Mutations in an antibody Fv against a Streptomyces phosphopantetheine-binding protein

The target was a phosphopantetheine-binding protein from an unclassified Streptomyces, possibly a single domain of it.

Target sequence: MEADWPEEFETLVRGYLPRLRDEDRLHPDSDLINLGLDSLNAVGLLLDLEGAFDVMVPADGLNIRTVQSPSSLWSTIDELRKA

Starting Fv: VH: QVQLPESGPRLVKPSETLSLTCSVSGESISNSRKGSTWIRQHPGKGLEWIGNIYSSGSTDYSPSLKTRLTISIDTSKNQFYLRLNSATAADTAVYYCARGNVLHSPRAGTIYIIHVWGQGTTVTVSS VL: DIVMTQSPLSLPVTPGEPASISCRSSQSLDRSGGIRFLDWYLQKPGQSPQLLIYLASLQLSGVPDRFSGSGSGTYFTLKISRVEAEDVGVYYCMQSLQYPFTFGQGTKVEIK

The predicted pose of the binder on its target:
Amino acid sequence: MEADWPEEFETLVRGYLPRLRDEDRLHPDSDLINLGLDSLNAVGLLLDLEGAFDVMVPADGLNIRTVQSPSSLWSTIDELRKA
Amino acid sequence: QVQLPESGPRLVKPSETLSLTCSVSGESISNSRKGSTWIRQHPGKGLEWIGNIYSSGSTDYSPSLKTRLTISIDTSKNQFYLRLNSATAADTAVYYCARGNVLHSPRAGTIYIIHVWGQGTTVTVSS
Amino acid sequence: DIVMTQSPLSLPVTPGEPASISCRSSQSLDRSGGIRFLDWYLQKPGQSPQLLIYLASLQLSGVPDRFSGSGSGTYFTLKISRVEAEDVGVYYCMQSLQYPFTFGQGTKVEIK
């Protein structure tokens, strides 16, 4: 499957997934929590994405519910860029 | 599972140097998304932040202790250290090491969240 | 230094009832983007502190849902919706906006 997100996004997300090996593909529907993302690191990831894509996630969105899958997370970031 | 045993002399004479070691297991001390912290708790009192050290070797020190304080890191041993010179009775406390998460926000700046704490070690400064 | 003031300092509770602890800072802990530099810790008897709530309202994984944090500016609240016996201990707020990081005096929660 072709990536639905920029390489920058994938590099950042992979850095937070200890159970995803370098050779494994990050799928749009991958369960980020099952790949090792916890609530504190989910906030860290969201803040890194804010910096990389020059967006601001509202405070009520700085939580693990925002970080369920790569596709849903990218959609959130992409929508914030376009607003 | 991250564990953070503190070690060092439990009795320190006045004017001597208080020295403690935190041995980190379960994660690498060289991870740039993490930081290392010393906190102390005086008898029957609350918590006092001492300082932070990061994987880069950069430090943040409590201003009240800064002139006597050195925090250092040894990545090869996965350890970080506290040295507090010229100890007095006021330095008697339970000393905790801790690990924190370093988060960066372009608009909020650096965020440091103290997460995992050691069990603490009591240091008494007395003749 | 930012002075952190907790209230009450002692909080006797009955299991099953709600509890509320407040924390007031001598200056605003808010930054851009709604980030609020206030964390809550619990020190159970004989234990080291443990993180409960960070950045005012974010719950650490594994912390029971009965714990919630709220507030902004200079006034923050930790709520326990239904106190359990295991919730006894001393609760501390801490600000991490600027050095030195400073803690409140602690609120001792105990069963009456």

The site centred on the target's helical stretch from S39 to G51, with G15, Y16 and the segment from D54 to N63 alongside. The Fv met it mainly through heavy-chain CDR-H3 and the light-chain CDR-L2 region. Numbering ran sequentially along each chain. All structures and binding effects described here were computed predictions, not measurements. Each variant was compared with the parent, the best design up to that point.

1. Light-chain I35→W replaced a CDR-L1 residue that only grazed target L62. The mutation likely disfavored complex formation. Tryptophan lay against target L47 and L62, but light-chain S61 lost its side-chain hydrogen bonds to target S39, a cost that may have outweighed the added hydrophobic contact. The parent stood.

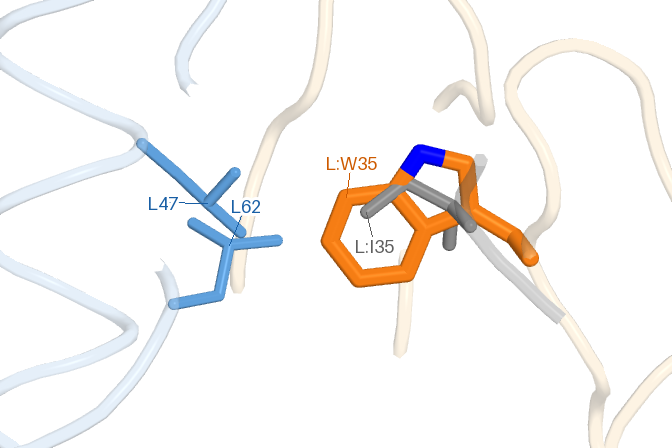
Light-chain I35→W beside target L47 and L62, with the old side chain gray, the new one orange and target residues blue. These views use one predicted model apiece and draw its polar contacts as dashes; the text counts only contacts that most of the models share.

2. Light-chain Y54→V changed a framework tyrosine that hydrogen-bonded to the target S39 backbone and rested on target L40 and V43. Predicted affinity improved, and this became the parent. Valine kept only L40. Light-chain I35 settled against target L62, while light-chain S61 lost its bond to the S39 backbone. These contacts did not readily explain the gain.

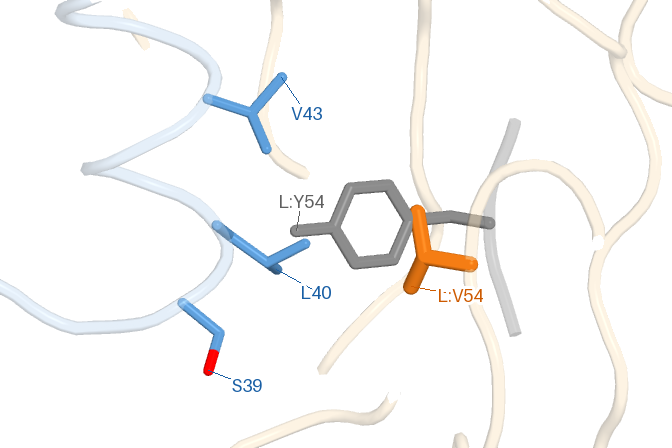
Light-chain Y54→V with target S39, L40 and V43.

3. Heavy-chain R33→N/R107→S were combined with light-chain V54→Y. R33 had hydrogen-bonded to target G15 and Y16. R107 had formed a salt bridge with target E50, touched M56 and bonded to the V57 backbone, while V54 had touched target L40. The variant was expected to weaken binding greatly and was dropped. N33 merely brushed Y16, S107 made no lasting contact, and Y54 regained target V43. Shortening both arginines probably removed anchors on either side of the site, though no mutation was isolated.

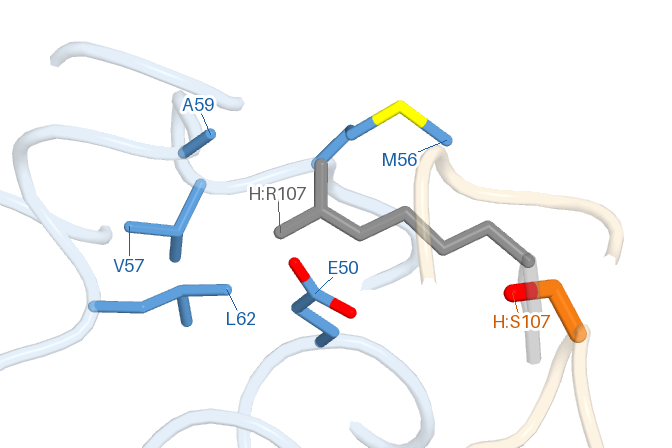
Heavy-chain R107→S with target E50, M56, V57, A59 and L62.

4. Light-chain S61→P altered a CDR-L2 serine that hydrogen-bonded to target S39 through both backbone and side chain. It was a large predicted loss for binding and was discarded. Proline still touched S39, but it has neither an amide hydrogen nor a hydroxyl, and the missing bonds were the likely cause.

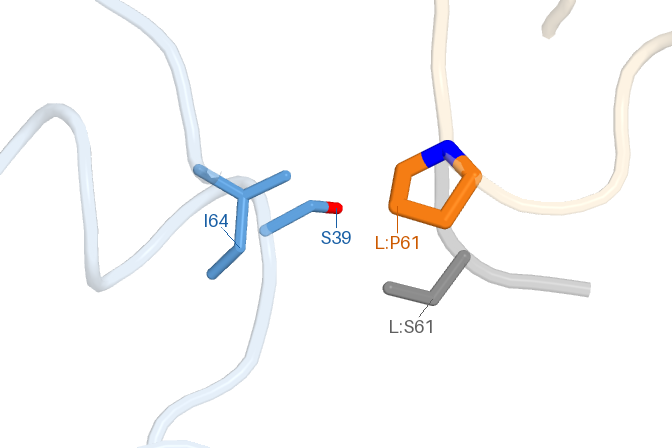
Light-chain S61→P with target S39 and I64.

5. Light-chain L58→F enlarged a CDR-L2 residue that lay against target N63. It likely disfavored complex formation, so leucine stayed. The ring reached target S39 and V43 as well, while light-chain I35 came off target L62. The extra bulk may have disturbed how the neighbouring loops fitted.

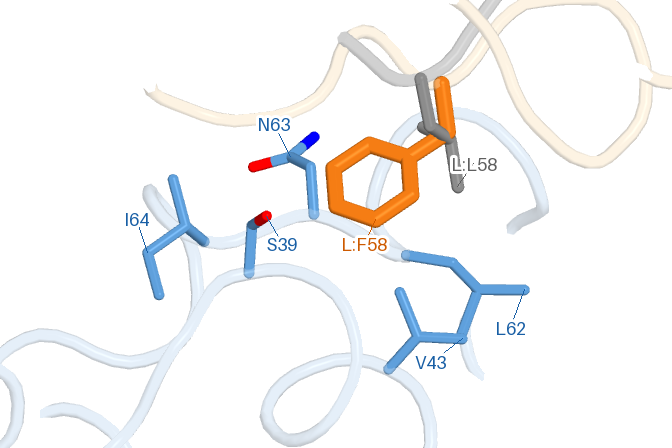
Light-chain L58→F with target S39, V43, L62, N63 and I64.

6. Heavy-chain R107→Y replaced the CDR-H3 arginine that paired with target E50 and contacted M56 and V57. Modelled affinity improved, making this the new parent. Tyrosine lay across target E50, V55 and M56 and hydrogen-bonded to the V55 backbone. Heavy-chain P106 also met target G51, although light-chain I35 left target L62. A broad ring with a polar tip apparently suited this partly hydrophobic patch better than a charge did.

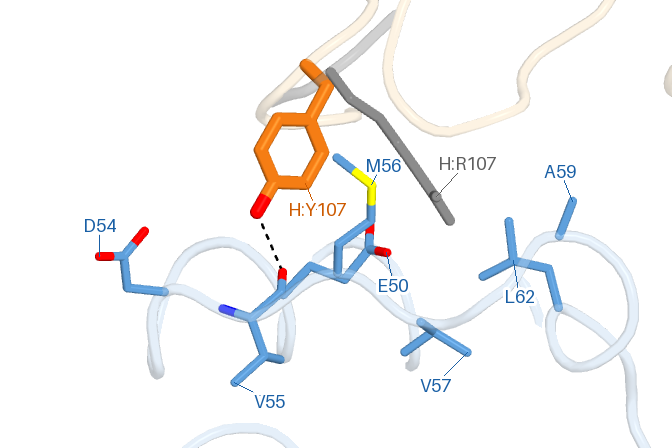
Heavy-chain R107→Y with target E50, D54, V55, M56, V57, A59 and L62.

7. Light-chain G33→V added a side chain where CDR-L1 skimmed target M56 and L62. It was expected to weaken binding and was not kept. Valine pressed against M56, so lost contact was a poor explanation. The loop may have needed glycine's backbone freedom.

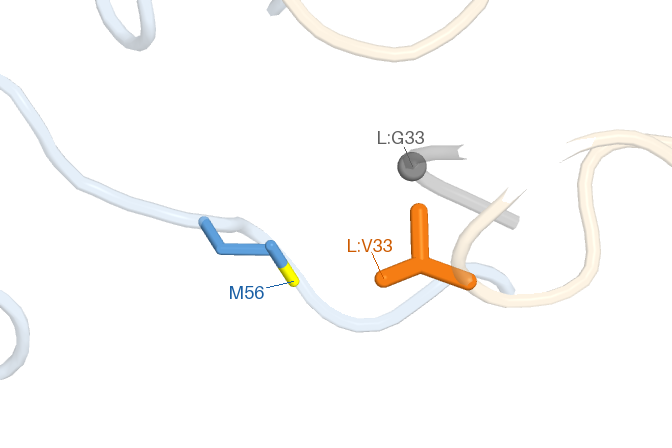
Light-chain G33→V beside target M56.

8. Heavy-chain Y112→F removed the hydroxyl from a CDR-H3 residue with no stable target contact. The mutation was roughly binding-neutral in the prediction, and the parent stood. Phenylalanine also stayed clear of the target, which presumably explained the indifference.

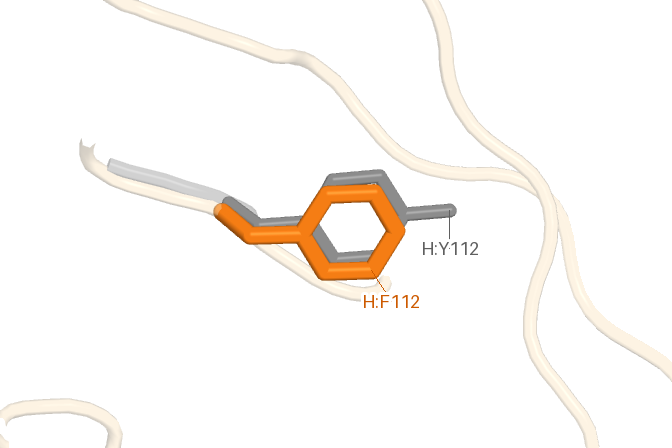
Heavy-chain Y112→F, with no target residue near enough to draw.

9. Heavy-chain N101→H/I113→V were combined with light-chain V54→Y. All three old residues touched target L40, and N101 also hydrogen-bonded to target N41. The set likely disfavored complex formation and was dropped. Each replacement still reached L40, and Y54 added target V43, but the N41 bond disappeared. Heavy-chain L103 slipped off target V43 and G44, and light-chain L58 moved from target N63 to V43. A looser CDR-H3 fit was a plausible cause, though no single mutation could be blamed.

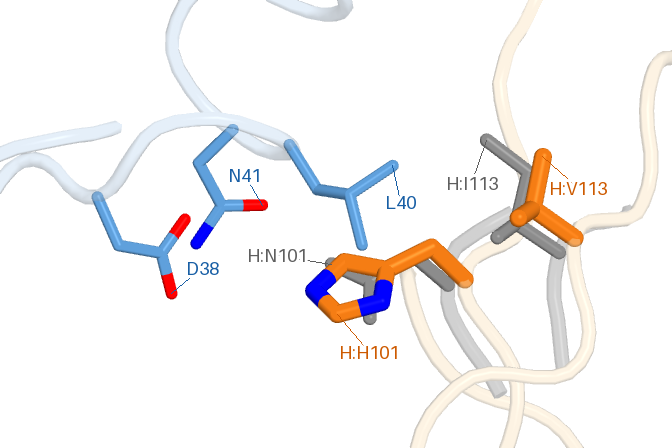
Heavy-chain N101→H/I113→V with target D38, L40 and N41.

10. Light-chain L60→D put a charge in place of a CDR-L2 leucine resting on target L40. Computed affinity was about maintained, and the parent was retained. Aspartate only brushed target S39 and L40. The light-chain Q59 backbone now bonded to S39, and light-chain S61 traded a bond from its own backbone for one to the S39 backbone. This rearrangement may have offset the lost hydrophobic contact.

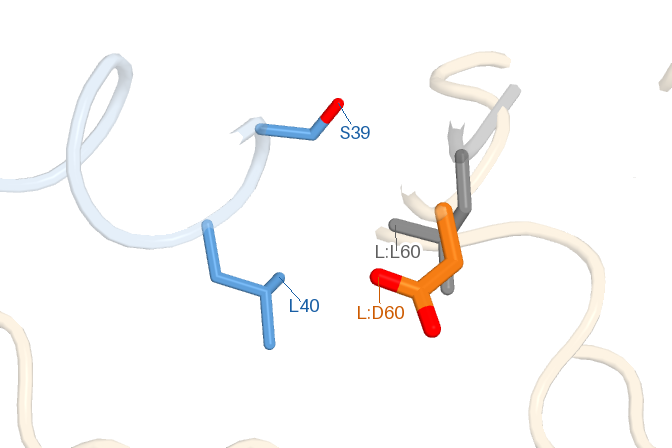
Light-chain L60→D with target S39 and L40.

11. Heavy-chain L103→F enlarged the CDR-H3 leucine seated against target V43, G44 and L47. It was expected to weaken binding and was set aside. Phenylalanine kept those partners and added target L40, and light-chain S61 gained a bond to the target S39 backbone. However, heavy-chain S105 lost target L47, suggesting that the ring propped the loop away from the helix.

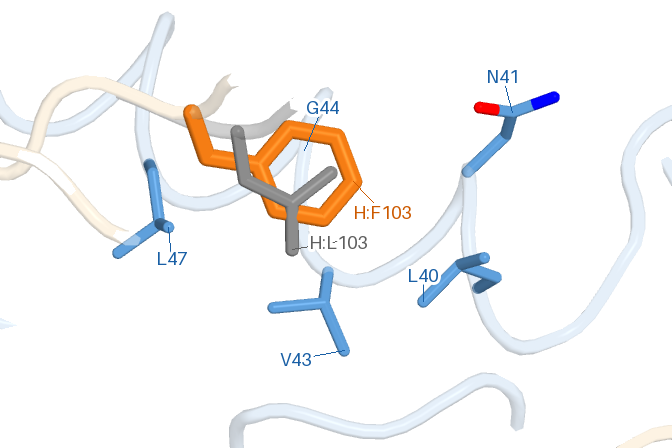
Heavy-chain L103→F with target L40, N41, V43, G44 and L47.

12. Heavy-chain I113→M changed another CDR-H3 residue bordering target L40. It was a large predicted loss for binding, and isoleucine stayed. Methionine still touched L40, so the contacts left the result unexplained. Isoleucine's stiffer, branched shape may have supported the loop.

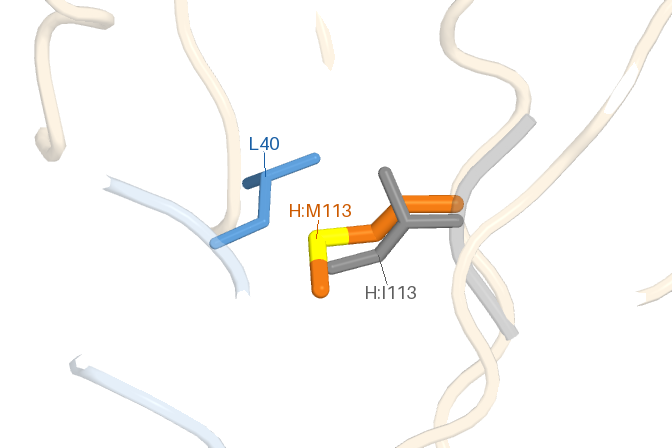
Heavy-chain I113→M beside target L40.

13. Light-chain G33→D again replaced the glycine near target M56 and L62. It likely disfavored complex formation and was not adopted. Aspartate only grazed target A59, although the light chain gained contacts elsewhere, I35 with target L62, and L58 and Q59 with target S39. As with valine, losing glycine's flexibility or small size was a possible cause.

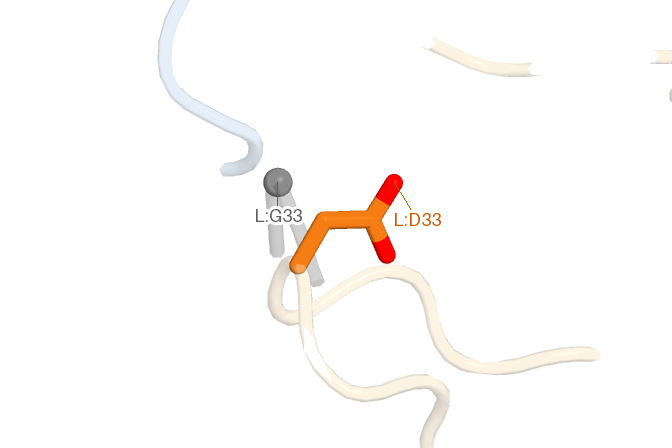
Light-chain G33→D, with the old binder laid onto the new pose and no target residue near enough to draw.

14. Light-chain V54→Y/L58→V/L60→D changed three residues in and beside CDR-L2. V54 and L60 had touched target L40, and L58 had touched target N63. Predicted affinity improved, and the variant became the parent. Y54 lay against target S39, L40 and V43, hydrogen-bonding to the S39 side chain and the S39 and L40 backbone. V58 kept N63, while D60 made only glancing contact. The light-chain Q59 backbone bonded to S39, and light-chain S61 exchanged its earlier bonds for one to the S39 backbone. Since valine had beaten tyrosine in variant 2 and D60 alone had been neutral, the gain probably depended on the combination, perhaps because shorter neighbours let tyrosine settle.

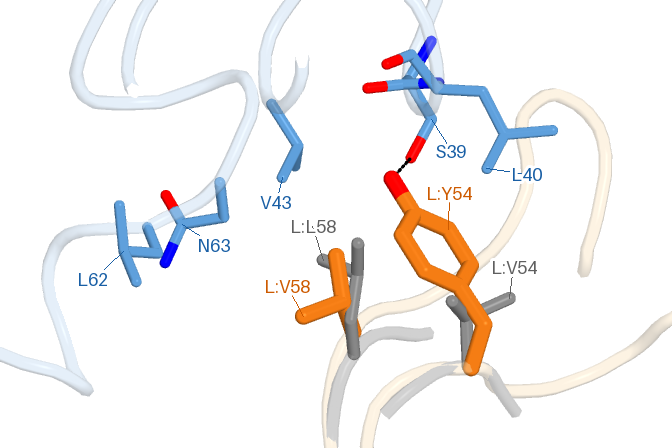
Light-chain V54→Y/L58→V with target S39, L40, V43, L62 and N63.

15. Heavy-chain S105→L/Y107→G were combined with light-chain G33→D. S105 had touched target L47, Y107 had covered target E50, V55 and M56, and G33 had skimmed target M56 and L62. The variant was expected to weaken binding greatly and was dropped. The Fv took a different pose, in which none of the new residues held a steady contact. Losing the tyrosine ring may have contributed, but D33 had already been unfavorable alone, and the effects could not be separated.

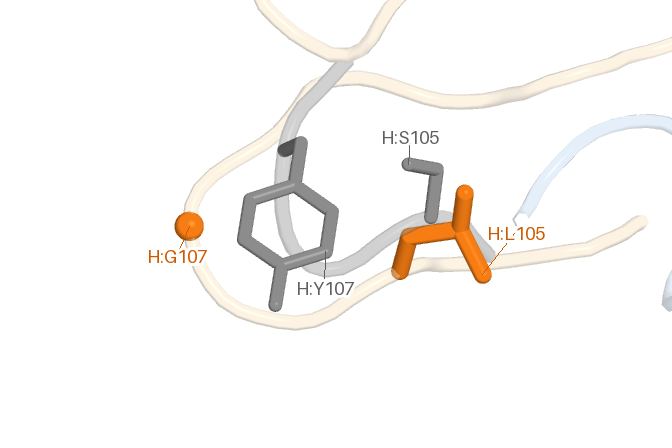
Heavy-chain S105→L/Y107→G, with the old binder laid onto the new pose and no target residue near enough to draw.

Variant 14 was the best design overall, with a confidently modelled interface and far better predicted binding than the start. It carried heavy-chain R107→Y and light-chain L58→V/L60→D, with light-chain Y54 restored.

Final Fv: VH: QVQLPESGPRLVKPSETLSLTCSVSGESISNSRKGSTWIRQHPGKGLEWIGNIYSSGSTDYSPSLKTRLTISIDTSKNQFYLRLNSATAADTAVYYCARGNVLHSPYAGTIYIIHVWGQGTTVTVSS VL: DIVMTQSPLSLPVTPGEPASISCRSSQSLDRSGGIRFLDWYLQKPGQSPQLLIYLASVQDSGVPDRFSGSGSGTYFTLKISRVEAEDVGVYYCMQSLQYPFTFGQGTKVEIK

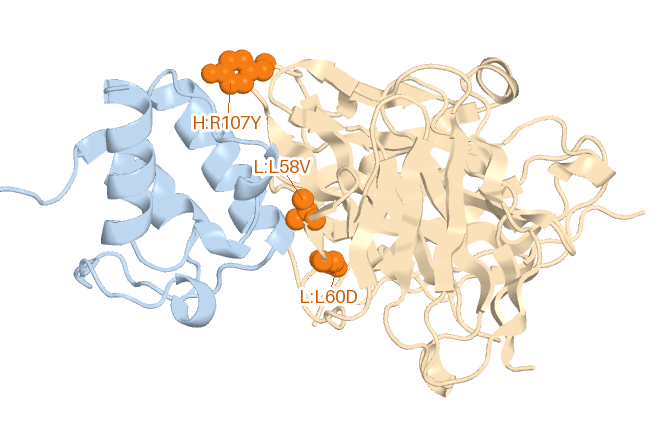
The final complex, with the target pale blue, the binder pale orange and side chains that differ from the start as orange spheres.

The predictions favored branched aliphatic residues against the target's hydrophobic helix face, with heavy-chain L103 over target V43, G44 and L47 and heavy-chain I113 at target L40. They favored tyrosine at heavy-chain 107, spanning target E50, V55 and M56. Target S39 called for hydrogen-bonding partners, supplied by light-chain S61, the Q59 backbone and Y54, with that tyrosine favored in the company of V58 and D60. Heavy-chain R33 kept its hydrogen bonds to target G15 and Y16, and heavy-chain N101 its bond to target N41, though neither was tested alone.

The predictions argued against proline at light-chain 61, methionine at heavy-chain 113, replacing light-chain G33 and, from combined variants only, small residues at heavy-chain 107. They also disfavored larger aromatics at light-chain 35 and 58 and heavy-chain 103, each of which touched more of the target but cost a contact elsewhere.